# Shaping a minibinder against a mycobacterial DUF732 protein

The starting design is an 82-residue minibinder that sets two helices against a largely helical patch of its target, a DUF732 domain-containing protein from Mycobacteriaceae.

Starting design: DDDDDDDDDENDIAIIKLIEIIIYIIENYDRKEAIKYLKKVKKKLKKLGAKKKHAKLLRKIRKKLDDKELIEVIDEIIKIAQ

Target: MLGAPVAHADNVGYLVNVTVRPGYNFANADQALAYGYGVCDKIAAGRSYAQLVGDIKSDFNTSDEFQASYLISQSAQELCPAQIWQLRNSAAGYVGAPG

The two are predicted to dock like this:
């Protein structure tokens, strides 16, 4: 069995899941993807889950923990699944703001 | 009957954004992959309750297509919105 062709990233899966949620306000698909791949780049650079949550809260001017965690998870699992265990390890023990 | 579609609303914005994703799919994937992804978007549009005004946007997309298989999938999506 040969390797899958574009198996590393599912841009459409990311776009569908992220774009239908209100609140992210990406101007178009390209900007939404650029943000998600930016999350992937930050994971590859060693940024922790907590740091990514802070980034998203700042970028979207929100304190909503689920808004942040959803975007992070959709970016990792859809755009950079090879890095998902690195992200999950950095998330171990993370406690968000009280809901 | 999930019929909040006379509302002002979160579903309308989400539906319009999904239609823009249809444009992205057509522009960025070959026909076999595009058809697969368009059917995923179709299911989401049906769930959110696409309406006649959304069909107008879909017909603009249809006019630009010359691929019969893509047109067939777009027509399936338009039927949901009519």
């Amino acid at each position: 069995m040969l390797g899958a062709p574009v198996a590393h990233a599912d841009n459409v899966g990311y776009l569908v899941n992220v774009t239908v949620r209100p609140g992210y306000n990406f101007a178009n698909a390209d900007q939404a993807l650029a943000y998600g791949y930016g999350v992937c780049d930050k994971i590859a650079a060693g940024r922790s889950y907590a740091q990514l949550v802070g980034d998203i809260k700042s970028d979207f001017n929100t304190s909503d923990e689920f808004q942040a965690s959803y975007l992070i998870s959709q970016s990792a699992q859809e755009l950079c699944p090879a890095q998902i265990w690195q992200l999950r390890n950095s998330a171990a023990g993370y406690v968000g703001a009280p809901g | 009957d999930d019929d909040d579609d006379d509302d002002d609303d979160e579903n309308d914005i989400a539906i319009i954004k999904l239609i823009e994703i249809i444009i992205y799919i057509i522009e960025n994937y070959d026909r076999k992959e595009a058809i697969k992804y368009l059917k995923k978007v179709k299911k989401k549009l049906k769930k959110l309750g696409a309406k006649k005004k959304h069909a107008k946007l879909l017909r603009k997309i249809r006019k630009k297509l010359d691929d019969k298989e893509l047109i067939e999938v777009i027509d399936e999506i338009i039927k949901i919105a009519q």

Along the binder's first helix, Ala14, Lys17, Leu18, Ile21 and Ile25 cover a mostly nonpolar strip made of target Val12, Leu15, Val16, Thr19 and Val20. Binder Tyr24 hydrogen-bonds to target Asn11 and lies against target Leu15, Ala29 and Leu33. The binder's loop residue Tyr29 and second-helix Tyr37 both meet target Val12, while its Lys44 rests on target Val16.

Every structure and effect described here is computed, not measured. The baseline is the best design so far, and residues belong to the binder unless marked as the target's.

1. What does Lys44→Gln do in the second helix? The calculation favors it, and it enters the baseline. Glutamine keeps lysine's contact with target Val16 and adds target Val20, which Ala14 gives up. A neutral side chain may sit more comfortably beside these valines than a charged one.

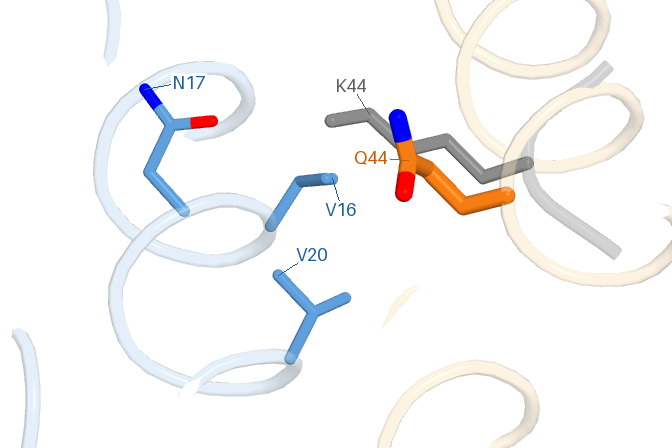
Lys44→Gln near target Val16, Asn17 and Val20, with the old side chain gray, the new one orange and target residues blue. Each close-up shows one of several predicted models, with close polar atoms joined by dashes; a bond that most other predictions lack is treated as absent in the text.

2. How does Ile25→Phe fare in the first helix? It is strongly disfavored, so the baseline stands. Isoleucine sits against target Val12, whereas the variant cannot be placed reliably on the target. The aromatic ring is plausibly too bulky for this spot.

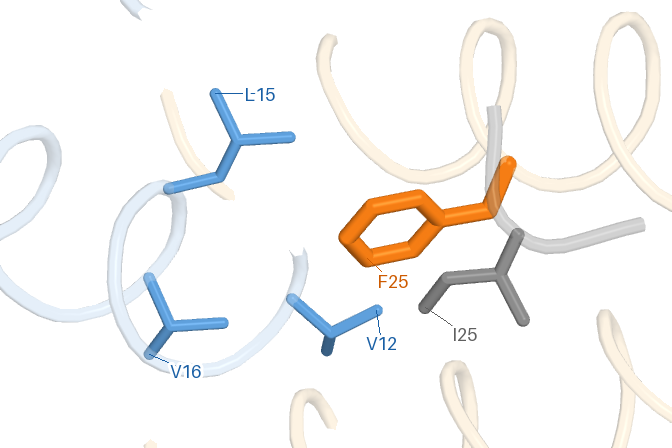
Ile25→Phe with target Val12, Leu15 and Val16.

3. What follows from Asp1→Asn at the chain's start and Ile21→Thr in the first helix? The calculation heavily disfavors the pair, and neither is kept. Asp1 has no steady partner, while Ile21 lies on target Leu15 and Thr19. No dependable arrangement emerges for the variant, perhaps because the smaller, polar threonine covers that surface poorly.

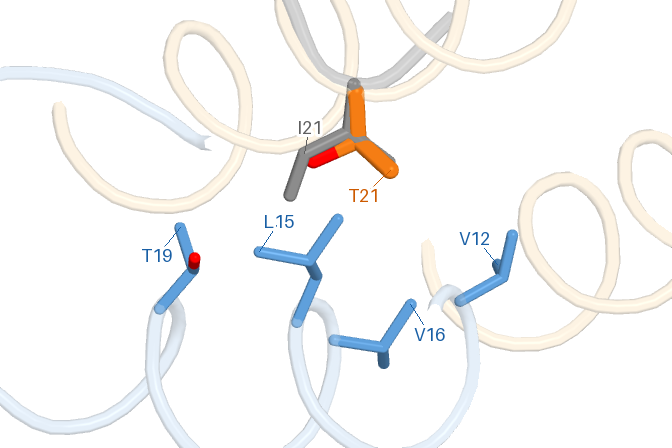
Ile21→Thr beside target Val12, Leu15, Val16 and Thr19.

4. What happens with Glu20→Ile in the first helix and Tyr29→Lys in the loop? This round is strongly disfavored and set aside. In the baseline, Glu20 grazes target Ala27 and Tyr29 covers target Val12, but the variant's placement is uncertain. Losing either the polar group or the ring could be responsible.

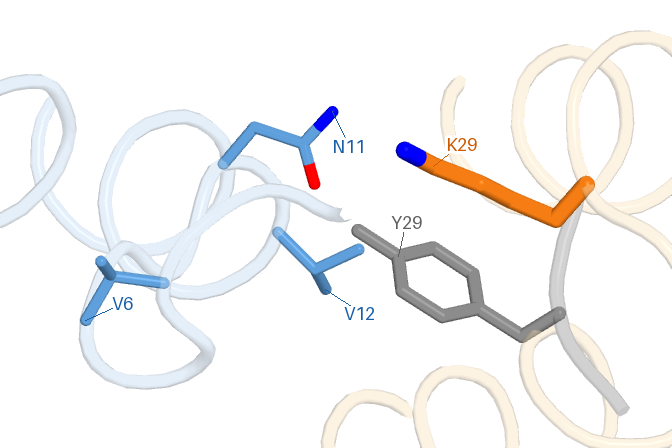
Tyr29→Lys with target Val6, Asn11 and Val12.

5. How do Glu10→Ile, Glu33→Asp and Val41→Phe act together across the two helices? They are disfavored by a wide margin, leaving the baseline unchanged. Glu10 only brushes target Pro22, Val41 does the same to target Val16, and Glu33 has no consistent contact. The variant yields no trustworthy complex. Phenylalanine might crowd its surroundings, but these faint contacts do not identify a cause.

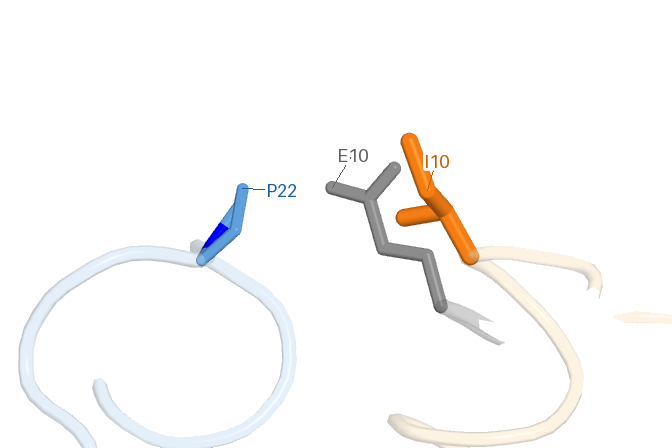
Glu10→Ile near target Pro22.

6. What comes of Lys17→Met in the first helix, with Lys40→Met and Lys43→Arg in the second? The calculation favors the set, and all three carry forward. Position 17 keeps target Thr19 and trades a hydrogen bond to the backbone of target Phe26 for contacts with target Asn28 and Ala29. Position 40 exchanges a salt bridge to target Asp10 for light contact with target Val12 and Val16, and position 43 still has no steady partner. Ala14 gains target Thr19, and Leu18 loses target Val20. Flexible, nonpolar methionine probably suits this surface better than lysine, though no substitution can be credited alone.

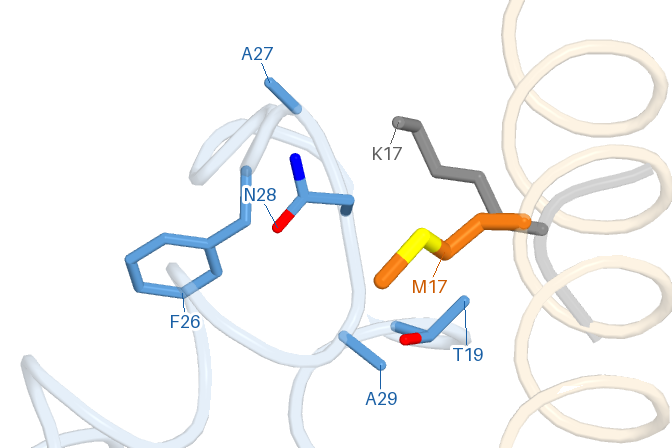
Lys17→Met among target Thr19, Phe26, Ala27, Asn28 and Ala29.

7. Where do Tyr24→Ile, Tyr37→Phe and Gln44→Ile lead? The result is strongly disfavored, and the baseline holds. All three original residues touch the target: Tyr24 bonds to target Asn11 amid nonpolar contacts, Tyr37 meets target Val12, and Gln44 spans target Val16 and Val20. The variant has no reliable placement. Losing Tyr24's ring and hydroxyl is one plausible cause.

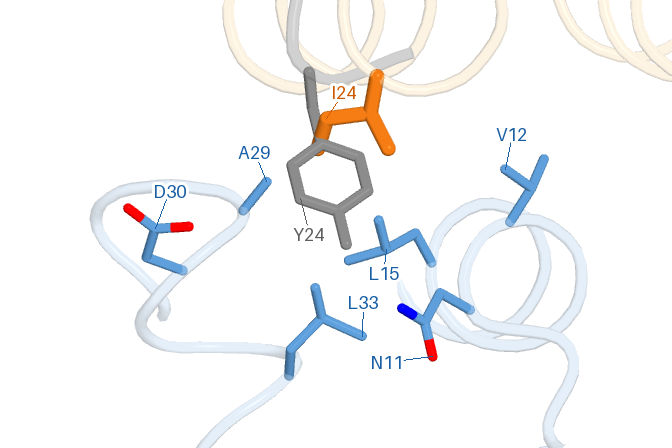
Tyr24→Ile with target Asn11, Val12, Leu15, Ala29, Asp30 and Leu33.

8. What is the effect of Met17→Phe with Tyr24→Ser? The calculation sharply disfavors the combination, which is dropped. Met17 had reached target Thr19, Asn28 and Ala29, and Tyr24 target Asn11, Leu15, Ala29 and Leu33, but the new contacts cannot be assigned with confidence. Serine seems too short to stand in for tyrosine, and rigid phenylalanine may also fit poorly.

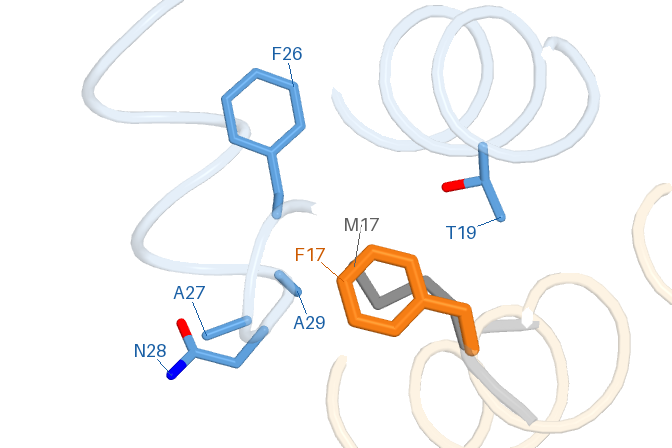
Met17→Phe, overlaid on the earlier design's pose, with target Thr19 and Phe26 through Ala29.

9. How does Glu10→Phe, early in the first helix, compare with the baseline? It is disfavored, so glutamate stays. Where Glu10 skims target Pro22, the ring lies against target Val20, Arg21 and Pro22. Tyr24 also gains target Val12, and Tyr37 bonds to target Asp10. However, Ala14 and Ile21 lose target Thr19, and Tyr24 loses target Ala29. The added contact at the edge appears to disturb the center.

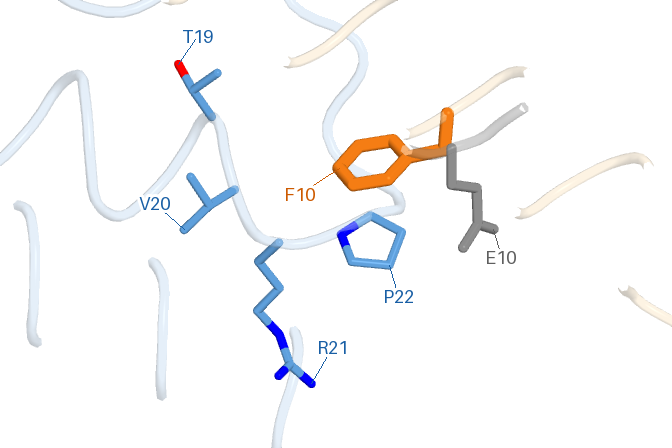
Glu10→Phe beside target Thr19, Val20, Arg21 and Pro22.

10. What about Leu18→Val in the first helix and Tyr29→Arg in the loop? Together they are heavily disfavored and go no further. Leu18 had rested on target Thr19 and Tyr29 on target Val12, while the variant finds no convincing position. As in round 4, a positive charge replaces the loop's ring, which may suit the target valine poorly, though shortening Leu18 could also matter.

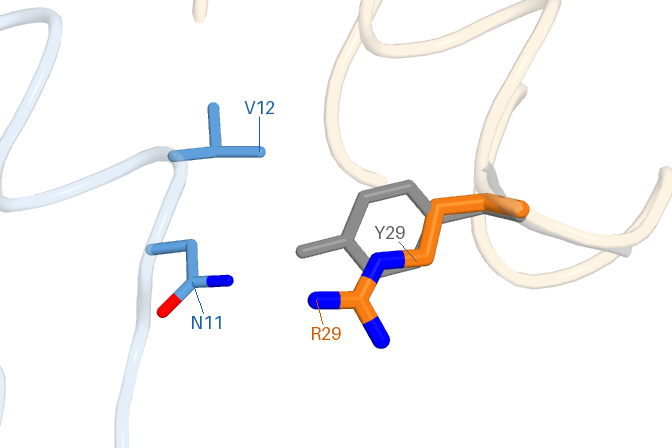
Tyr29→Arg, overlaid on the earlier design's pose, with target Asn11 and Val12.

11. What results from Asp1→Asn with Glu20→Asp? This pair is favored by the calculation and joins the baseline. Position 1 still makes no steady contact. Glu20 only grazes target Ala27 and Asn28, but Asp20 settles against target Asn28 and hydrogen-bonds to the backbone of target Ala29. Tyr37 gains a hydrogen bond to target Asp10, while Ala14 leaves target Thr19. The shorter acid probably presents its carboxylate better to the backbone, although it is not tested alone.

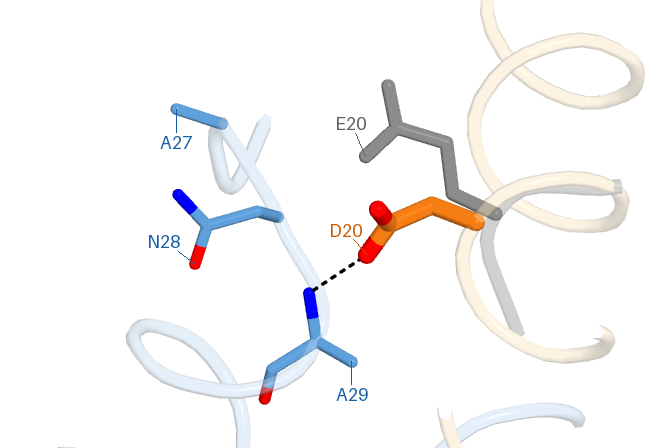
Glu20→Asp with target Ala27, Asn28 and Ala29.

12. How does the design respond to Met17→Arg, Asp30→Lys and Gln44→Lys? The calculation strongly disfavors the trio, and none is retained. Arginine replaces methionine's packing with glancing contacts to target Thr19, Asn25 and Phe26. Position 44 loses target Val20, and loop position 30 has no steady partner either way. Ala14 and Leu18 pick up target valines, but Leu18 loses target Thr19 and Tyr37 its bond to target Asp10. Reversing round 1 likely explains part of the cost.

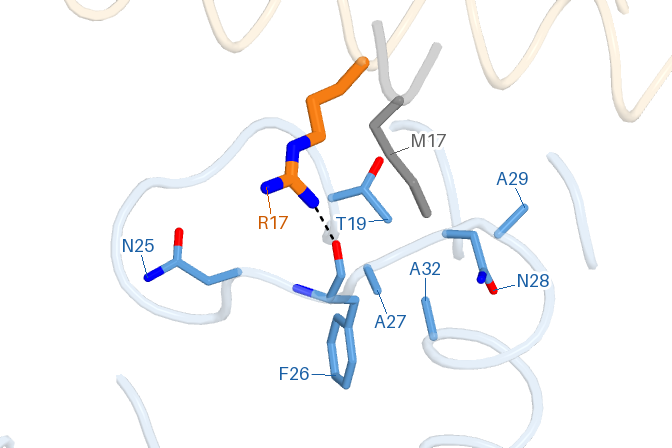
Met17→Arg with target Thr19, Asn25 through Ala29, and Ala32.

13. What if Met17→Arg comes with Asn1→Asp instead? The variant is disfavored, and the baseline remains. Arginine contacts target Asn25 and Phe26, bonding to the latter's backbone, but abandons target Thr19, Asn28 and Ala29. Leu18 gains target Val20. Since position 1 has no steady contact, the likely lesson is that the new hydrogen bond does not repay methionine's lost packing.

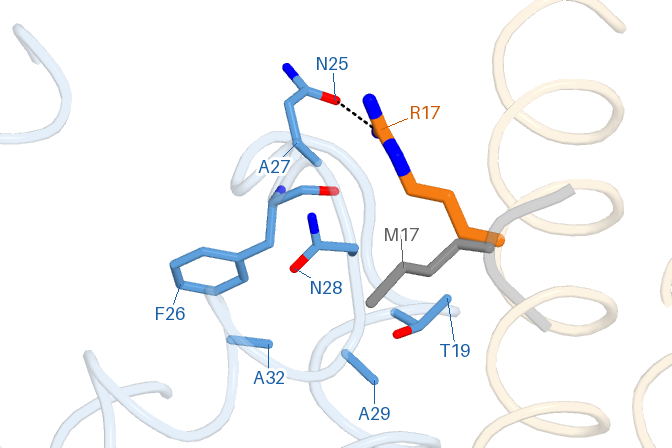
Met17→Arg near target residues including Thr19, Asn25, Phe26 and Asn28.

14. What do Ala14→Leu, Tyr24→Val and Val41→Met produce? A strongly disfavored design results and is discarded. Ala14 and Val41 had only brushed target Thr19 and Val16, respectively, and the variant cannot be positioned with certainty. Valine lacks Tyr24's reach and cannot supply its bond to target Asn11, a likely cost, though the two enlarged side chains may contribute.

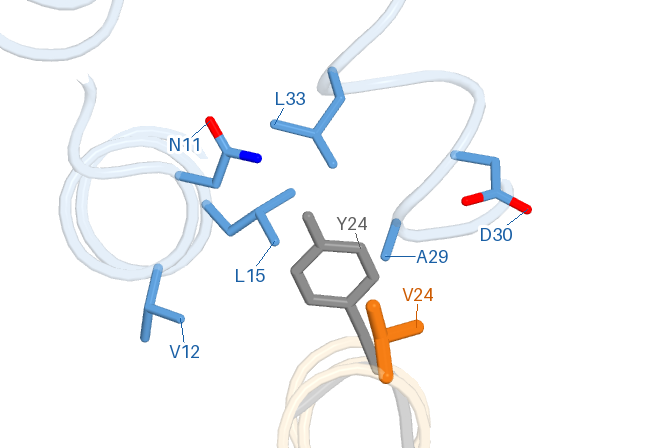
Tyr24→Val, overlaid on the earlier design's pose, with target residues including Asn11, Leu15, Ala29 and Leu33.

15. How do Asp2→Asn in the opening loop and Ile13→Lys in the first helix turn out? The calculation favors them, making a new baseline. Neither original residue contacts the target steadily, nor does Asn2. Lys13 just reaches target Asn25, and Glu10 now rests on target Pro22. Lysine may suit this polar rim, but such small changes do not clearly explain the gain.

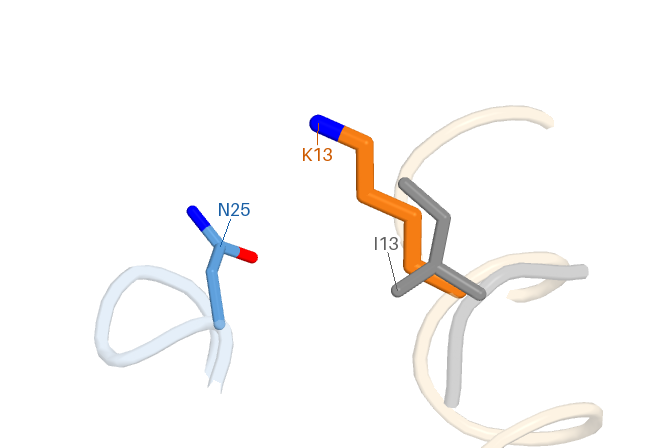
Ile13→Lys near target Asn25.

16. What is the verdict on Ile21→Val with Tyr24→Arg? They are disfavored by a large margin and not adopted. Valine keeps target Leu15 but loses target Thr19. Arginine forms a salt bridge with target Asp30 in place of all tyrosine's contacts. Leu18 gains target Val16, yet Asp20 loses its hold on target Asn28 and Ala29. The charge pair seems a poor trade for this network.

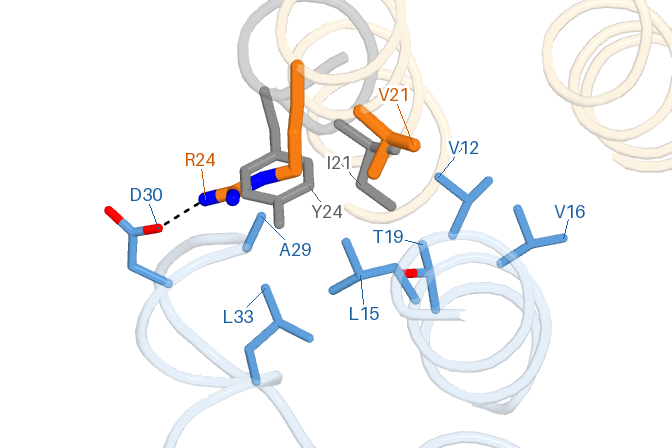
Tyr24→Arg and Ile21→Val with target Val12, Leu15, Val16, Thr19, Ala29, Asp30 and Leu33.

17. What does Val41→Ser do in the second helix? It is strongly disfavored by the calculation, so valine stays. Both side chains merely skim target Val16, so the contacts do not explain the result. Valine may help hold the binder's own helices together.

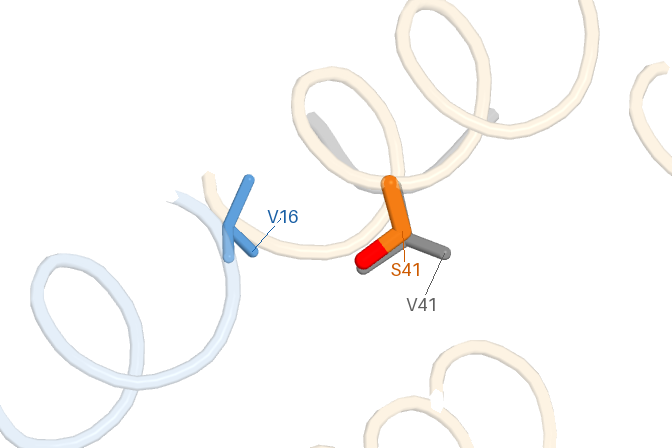
Val41→Ser near target Val16.

The best design is the baseline from round 15, which is strongly favored over the start and has a confidently predicted interface. It carries Asp1→Asn, Asp2→Asn, Ile13→Lys, Lys17→Met, Glu20→Asp, Lys40→Met, Lys43→Arg and Lys44→Gln.

Final design: NNDDDDDDDENDKAIIMLIDIIIYIIENYDRKEAIKYLKMVKRQLKKLGAKKKHAKLLRKIRKKLDDKELIEVIDEIIKIAQ

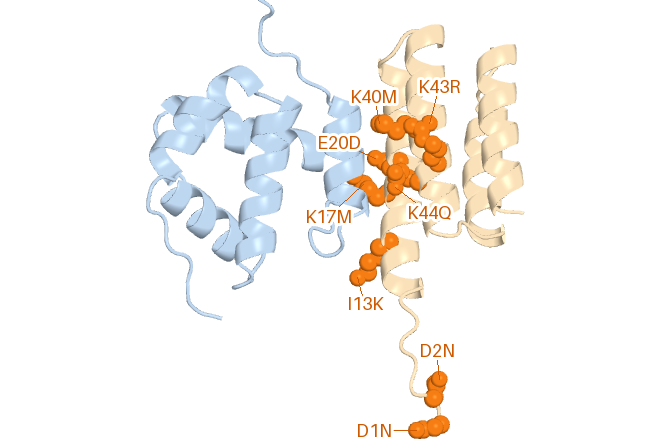
The final complex, with the target pale blue, the binder pale orange and side chains that differ from the start as orange spheres.

Against this target, the predictions favor uncharged cover for the nonpolar strip: Leu18 and Ile21 on target Thr19, Ile21 also on target Leu15, and Ile25, Tyr29, Tyr37 and Met40 around target Val12. Neutral Gln44 spans target Val16 and Val20. Tyr24 offers a hydroxyl to target Asn11 and a ring to target Leu15, Ala29 and Leu33. Near target Asn28, the favored designs use flexible methionine at 17 and a short hydrogen-bond acceptor at 20.

The predictions argue against phenylalanine at 10 or 25, serine at 41 and lysine at 44. With less certainty, because the substitutions come in groups, they also discourage replacing Tyr24, shortening Leu18 or Ile21, and placing a positive charge at 17 or 29.